Biochemist: The target is a Roadblock/LAMTOR2 domain-containing protein from Parabasalia.

Target sequence: MEENFQESLRSLERQAFVRYSTVVDKNGYSISSSGEATKATAAYVREVHNCAREIFPTEDSIKIVIEGTKNAVTIGEQNDFLVGIQVIKELY

Starting nanobody, numbered sequentially like the target: QVQLVESGGGLVQPRGSLRLSCAASGFTSSIFLMSWYRQAPGKEREMVSTIFIDLGLTNYSDSVKGRFTISRDNAKNTVYLHMNSLKPEDTAVYYCNAFGVGNSPWGQGTQVTVSS

Predicted starting complex, target first:
């Protein structure tokens, strides 16, 4: 993981409505994280992606958006890892 | 890998307008959000505006709220910063940044100068 990517993760968390970001390897372990992310967060991100891949086994890439009324999670993949970001949809 | 090219900077009079463009190429499907930052001489780089690509959510710094608007086109590979009611304090190099999986590239910057 490159140094400017790590700085970008920290900068992302400073934005008012980002609750966490996490980078997850192919085994479900967090490589890097910021904000409210925990070890359980990384495992959930990997498990959600595993389910999506079962639904779309042959897609070149999958991006997942889980949108609730107040929060949303976006999960994307590249090569050997995943990135998950949770945001608060509205702030005063 | 993602590459970013900013354009649209220039010299403008106070209360004028400019539109900056940030064109993204490469593995653009890996991008979660794109941001505009600016850096004035002798100052730290500061966030101006951010757009979350798939959610459409936008955020602005207090110094530009109501004057600047971030948007993306239908192709989703280009993000714009519409700058209105420009002030001399908006003079800076404006940078585009993409945050995505494994990489967070920056563009080379485009100069905006608001004359007195």
């Amino acid at each position: 993981m490159e140094e400017n990517f790590q700085e970008s993760l920290r900068s992302l968390e400073r934005q008012a409505f980002v609750r966490y970001s996490t980078v997850v390897d192919k085994n479900g372990y967090s490589i890097s994280s910021s904000g409210e992310a925990t070890k359980a967060t990384a495992a959930y991100v990997r498990e959600v992606h595993n389910c999506a891949r079962e639904i779309f086994p042959t897609e070149d890439s999958i991006k997942i958006v889980i949108e609730g009324t107040k929060n949303a999670v976006t999960i994307g993949e590249q090569n050997d890892f995943l990135v998950g970001i949770q945001v608060i949809k509205e702030l005063y | 890998q993602v590459q970013l090219v900013e354009s649209g900077g220039g010299l403008v009079q106070p209360r004028g307008s400019l539109r900056l463009s940030c064109a993204a190429s490469g593995f653009t499907s890996s991008i979660f959000l794109m941001s505009w930052y600016r850096q004035a001489p002798g100052k730290e780089r500061e966030m101006v505006s951010t757009i979350f690509i798939d959610l459409g959510l936008t955020n602005y710094s207090d110094s530009v709220k109501g004057r600047f608007t971030i948007s993306r086109d239908n192709a989703k590979n280009t993000v714009y910063l519409h700058m209105n009611s420009l002030k001399p304090e908006d003079t800076a190099v404006y940078y585009c940044n993409a945050f995505g999986v494994g990489n967070s590239p920056w563009g080379q910057g485009t100069q905006v100068t608001v004359s007195s």

All structures and binding changes here come from computation, not laboratory measurement.

In the first trial, what happens to affinity when L57->W and S104->N enter the binder?

Structural biologist: Predicted affinity rises sharply, making this the running best. In CDR2, leucine rests against target K89, whereas tryptophan spreads across E67, N71, A72, V87, I88 and K89. In CDR3, N104 keeps serine's hydrogen bond to target S8 and adds one to Q78. The broad ring plausibly helps, but the binder also shifts, and this trial cannot separate the mutations.

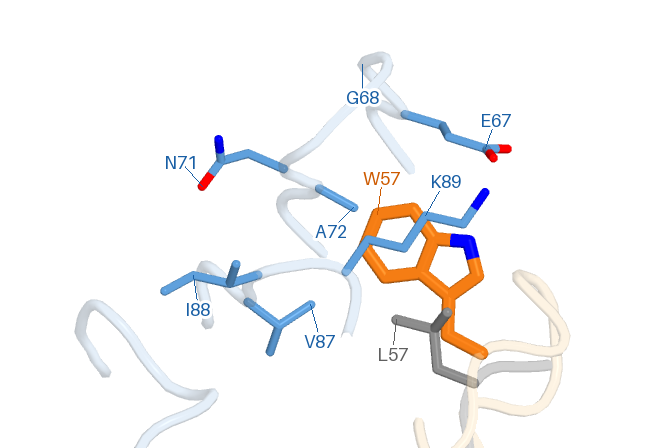
L57->W beside target E67, A72, V87 and K89, with the old side chain gray, the new one orange and target residues blue. Only one of the repeated predictions is pictured each time, with dashes for its possible hydrogen bonds; the discussion ignores those that don't recur across predictions.

Biochemist: Would adding N97->L make a stronger or a weaker candidate?

Structural biologist: Much weaker, the prediction says, so it is dropped. Either side chain at this CDR3 position only grazes target S8. Hydrogen bonds from binder N59 to target E90 and binder N104 to target Q78 disappear, but the local contacts don't explain so large a loss.

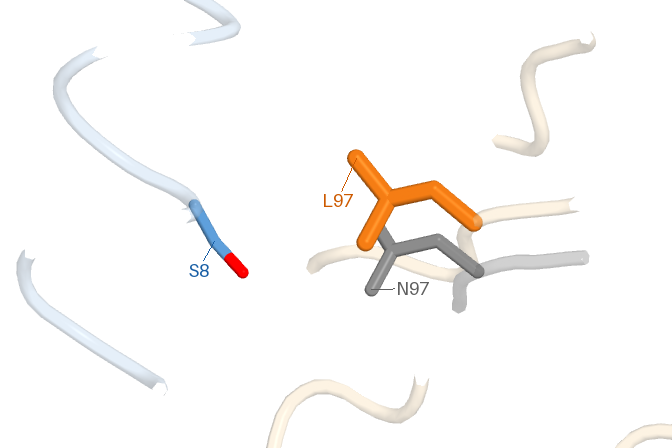
N97->L near target S8.

Biochemist: Which way do I31->D, L33->S and F99->I together shift affinity?

Structural biologist: Steeply downward in the prediction, so none is kept. In CDR1, position 31 retains its backbone hydrogen bond to target K63, but S33 largely loses leucine's contact with target L12. In CDR3, isoleucine still meets target S8, L9 and L12, but misses V83 and I85, which phenylalanine reaches. Thinner hydrophobic coverage is a likely cost.

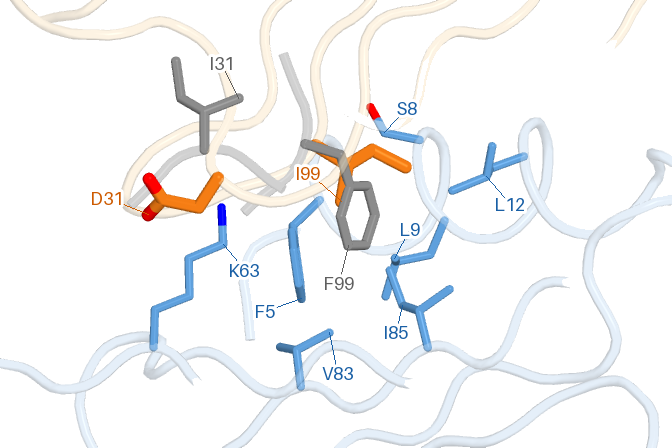
F99->I and I31->D with target L9, L12, K63, V83 and I85.

Biochemist: Is G102->Y with N103->A expected to enhance or reduce affinity?

Structural biologist: It is expected to reduce it greatly, and the running best stands. Tyrosine lies against target F5 and Q78, but glycine's backbone hydrogen bonds to Q78 and N79 vanish. Position 103 loses its backbone bond to target F5, and the binder shifts. This CDR3 turn may depend on a shape that glycine and asparagine adopt easily.

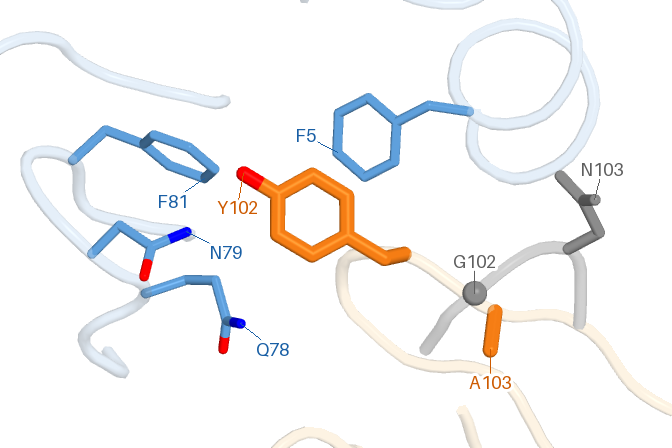
G102->Y and N103->A near target F5, Q78 and N79, with the old binder superimposed on the new pose.

Biochemist: Do S29->N, S30->N and G102->V do anything to binding?

Structural biologist: Yes, they weaken predicted binding considerably and are discarded. The CDR1 asparagines change little: position 29 keeps its backbone bond to target K63, and position 30 remains peripheral. Valine at 102 loses the backbone bonds to target Q78 and N79, as tyrosine does, making glycine's removal the main suspect.

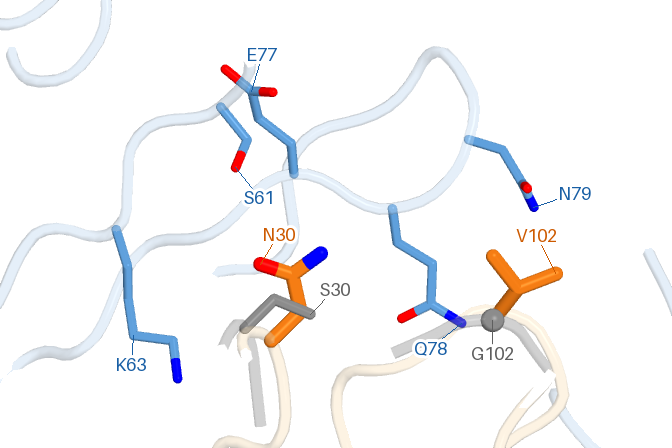
G102->V and S30->N with target K63, E77, Q78 and N79.

Biochemist: What happens to affinity if W57->L alone restores the leucine?

Structural biologist: Predicted affinity falls, so tryptophan stays. Leucine keeps only target K89 from the patch the ring covers. This isolates a contribution from W57, probably because its flat surface suits both target A72 and V87 and the nonpolar stretches of neighbouring side chains.

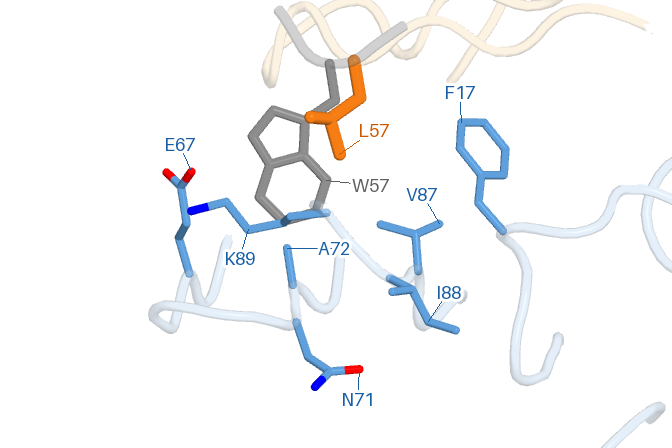
W57->L beside target E67, A72, V87 and K89.

Biochemist: Would N97->Q with N103->R be a stronger or a weaker candidate?

Structural biologist: Far weaker, by the prediction, and neither is retained. Binder N97 skims target S8 and binder N103 makes a backbone bond to target F5, while their replacements find no lasting partner. The longer side chains may disturb the CDR3 loop.

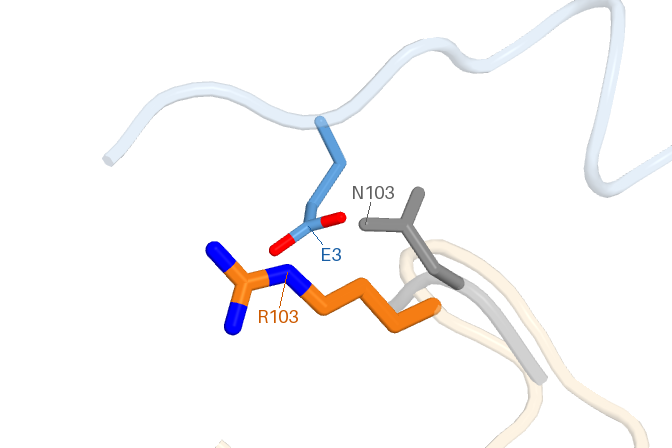
N103->R near target E3, with the old binder superimposed on the new pose.

Biochemist: In which direction does L55->I move affinity?

Structural biologist: Neither; predicted affinity is about the same, and the running best keeps leucine. In CDR2, leucine contacts target V65, E67 and A72, and isoleucine only E67. The position seems to tolerate this change in branching.

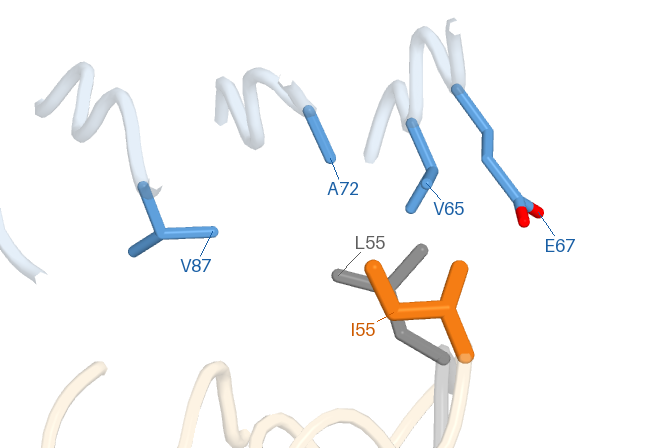
L55->I beside target V65, E67 and A72.

Biochemist: Should N59->D, G102->W and N104->H enhance or reduce affinity?

Structural biologist: They are expected to reduce it severely and are rejected. The variant cannot be placed reliably on the target, so its contacts are unknown. Binder N59 hydrogen-bonds to target E90, which aspartate might repel. The mutations also replace the glycine in the CDR3 turn and the asparagine bonded to target S8 and Q78.

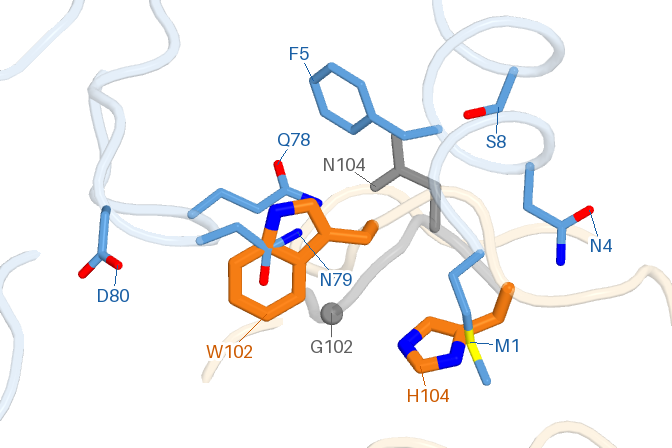
G102->W and N104->H near target F5, S8, Q78 and N79, with the variant superimposed on the earlier pose.

Biochemist: Does S29->F affect binding at all?

Structural biologist: Yes, it strengthens predicted binding and joins the running best. Serine offers just a backbone hydrogen bond to target K63. Phenylalanine preserves it and lays its ring against S61, I62 and K63, probably burying extra surface. Elsewhere, binder L33 moves from target L12 to I85, and binder Y37 and T50 gain hydrogen bonds to target Q15.

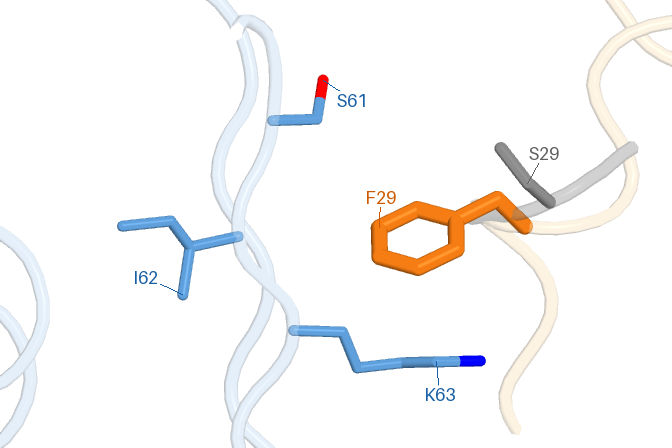
S29->F beside target S61, I62 and K63.

Biochemist: What happens to affinity with F52->I, D54->E and L55->Y in CDR2?

Structural biologist: Predicted affinity drops sharply, so all are set aside. Isoleucine keeps target F17 but loses phenylalanine's contacts with A72, T74 and V87. Glutamate preserves the salt bridge to target K63 but leaves V65, while tyrosine adds A72 to leucine's contacts. Binder F32 also withdraws from target K63, I75 and G76, so the cost may extend into CDR1.

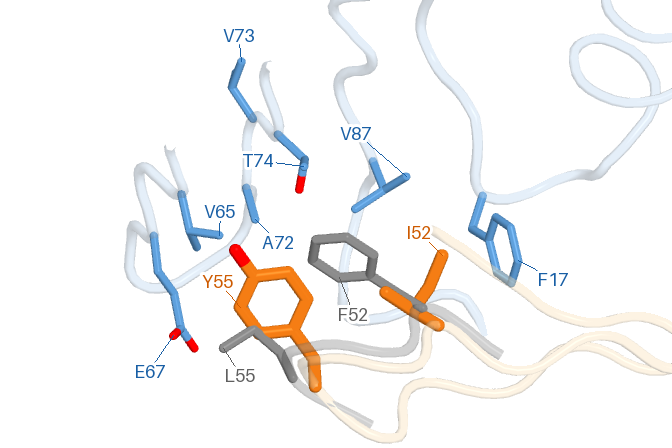
L55->Y and F52->I with target F17, V65, E67, A72 and V87.

Biochemist: Would T50->N, W57->D and V101->I make a stronger or a weaker candidate?

Structural biologist: Much weaker, as modelled, and the running best is unchanged. Aspartate forms a salt bridge with target K89, but gives up tryptophan's broad coverage and sits near the like charge of target E67. N50 loses threonine's hold on target Q15 and F17, I101 loses target E77, and the binder shifts. The new salt bridge apparently cannot compensate.

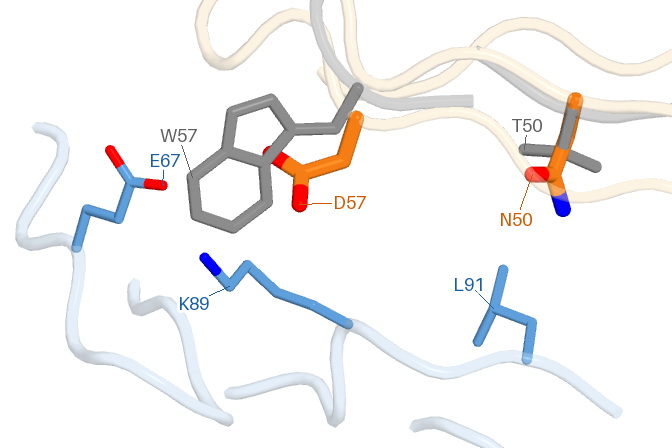
W57->D and T50->N near target E67, K89 and L91, with the old binder superimposed on the new pose.

Biochemist: Which way do F32->L and V101->T push affinity?

Structural biologist: Downward in the prediction, so neither is adopted. Binder F32 covers target K63, T74, I75, G76, V83 and I85, while leucine reaches only K63 and T74. Threonine leaves valine's site at target G76, E77 and V83 and just brushes Q78. Both loosen the fit against the target's strands, so either could be responsible.

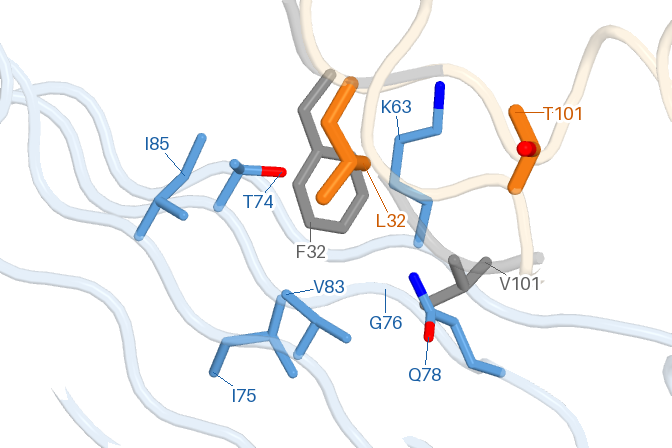
F32->L and V101->T with target K63, T74, G76, Q78 and I85.

Biochemist: Are D54->R, N59->E and N104->T expected to be enhancing or reducing?

Structural biologist: Strongly reducing, the prediction suggests, and they are dropped. No dependable binding arrangement emerges. Arginine replaces the acidic partner of target K63 with a positive charge, and glutamate may sit badly near target E90. Binder N104's contacts with target F5 and S8 are also at stake, so repulsion is only one possible cause.

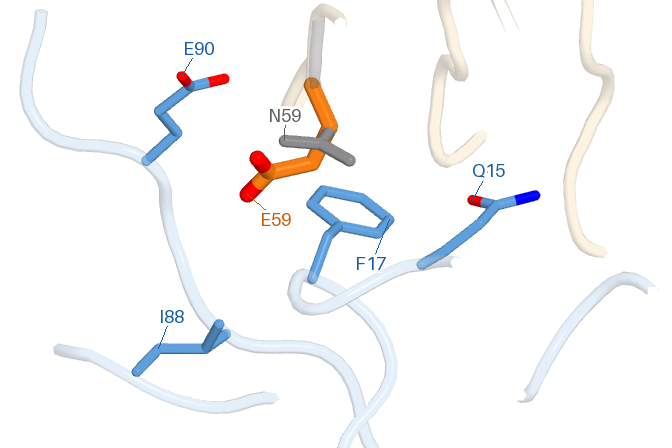
N59->E near target F17 and E90, with the variant superimposed on the earlier pose.

Biochemist: Do D54->L and W57->E change binding?

Structural biologist: Yes, predicted binding weakens greatly, and neither is kept. The variant's position on the target is again uncertain. Leucine cannot form aspartate's salt bridge to target K63, and glutamate cannot match tryptophan's coverage around target A72 and V87, so CDR2 probably loses much of its grip.

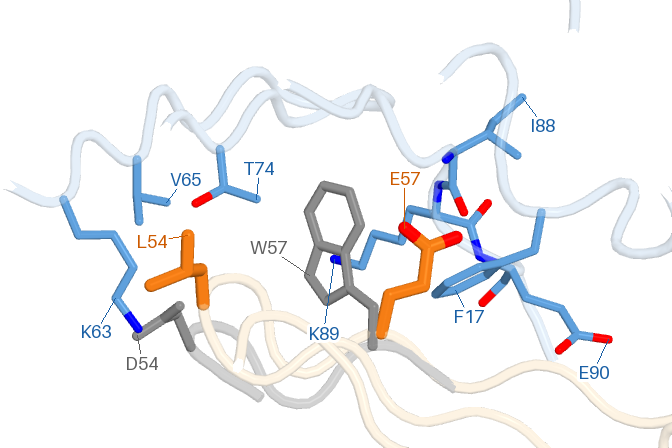
W57->E and D54->L near target K63, V65 and K89, with the variant superimposed on the earlier pose.

Biochemist: What happens to affinity when F52->T, V101->S and N104->S are introduced?

Structural biologist: Predicted affinity rises, and all enter the running best. Serine at 101 keeps valine's contacts with target G76, E77 and V83 and adds a hydrogen bond to the E77 backbone. T52 retains target F17 and V87 but releases A72 and T74, while S104 leaves target F5 and scarcely meets S8. The new bond may help, though no mutation is isolated. Evidently position 52 need not be aromatic.

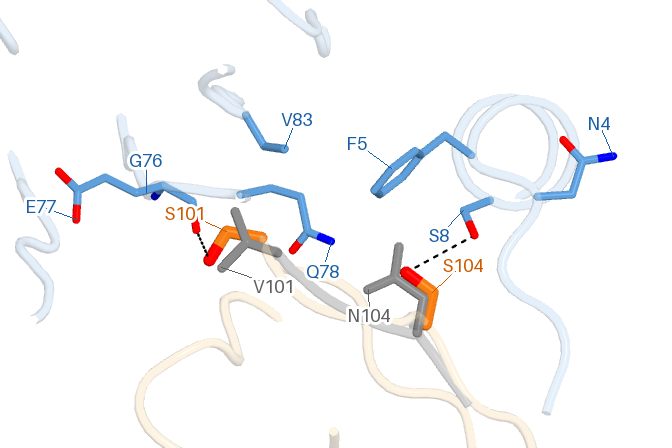
V101->S and N104->S with target F5, S8, G76, E77 and V83.

Biochemist: Would F32->V, S101->T and S104->Y give a stronger or a weaker candidate?

Structural biologist: A far weaker one in the prediction, so none is carried forward. Valine retains only target T74 and I85 from phenylalanine's patch. Threonine keeps the bond to the target's E77 backbone and gains Q78, while tyrosine finds no stable contact. Losing the F32 ring is the likeliest explanation.

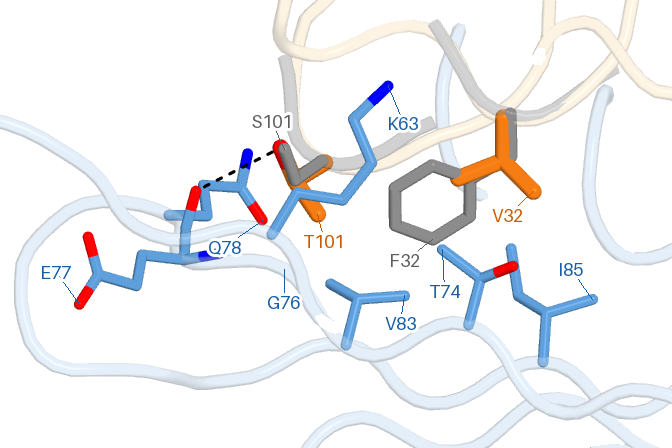
S101->T and F32->V with target T74, E77, Q78 and I85.

Biochemist: Which design is best overall?

Structural biologist: The one carrying S29->F, F52->T, L57->W and V101->S, with position 104 back to serine. Its interface is confidently modelled, and it is predicted to bind much better than the start.

Final sequence: QVQLVESGGGLVQPRGSLRLSCAASGFTFSIFLMSWYRQAPGKEREMVSTITIDLGWTNYSDSVKGRFTISRDNAKNTVYLHMNSLKPEDTAVYYCNAFGSGNSPWGQGTQVTVSS

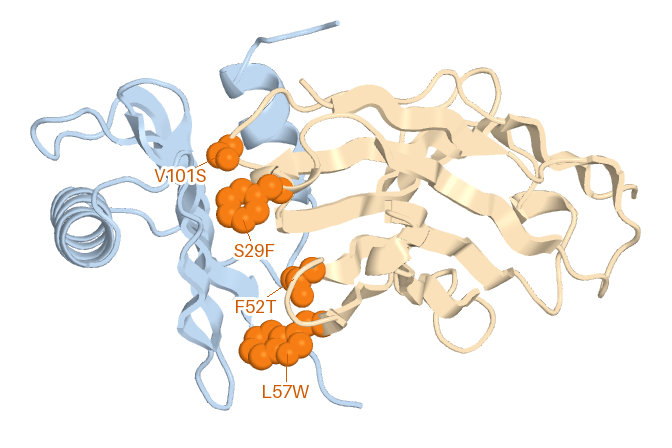
The final complex, with the target pale blue, the binder pale orange and side chains differing from the start as orange spheres.

Biochemist: What does this target want from a binder?

Structural biologist: The predictions favor broad aromatic coverage. Single mutations support binder W57 over target A72, V87 and K89, and binder F29 against target S61 to K63. Combined mutations suggest keeping binder F32 on the strands around target T74 and I85, and binder F99 between target L9, L12 and V83.

Around those rings, the favored design has polar partners: binder D54 for target K63, binder S35, Y37 and T50 for target Q15, and binder S101 for the target's E77 backbone. Small side chains can serve at binder positions 52 and 104, and either leucine or isoleucine at 55.

The predictions argue against shrinking those four aromatics, removing the negative charge at binder 54, or putting acids at 57 or 59, near target E67 and E90. They also favor leaving binder N97, G102 and N103 alone, although only N97->L is tested by itself.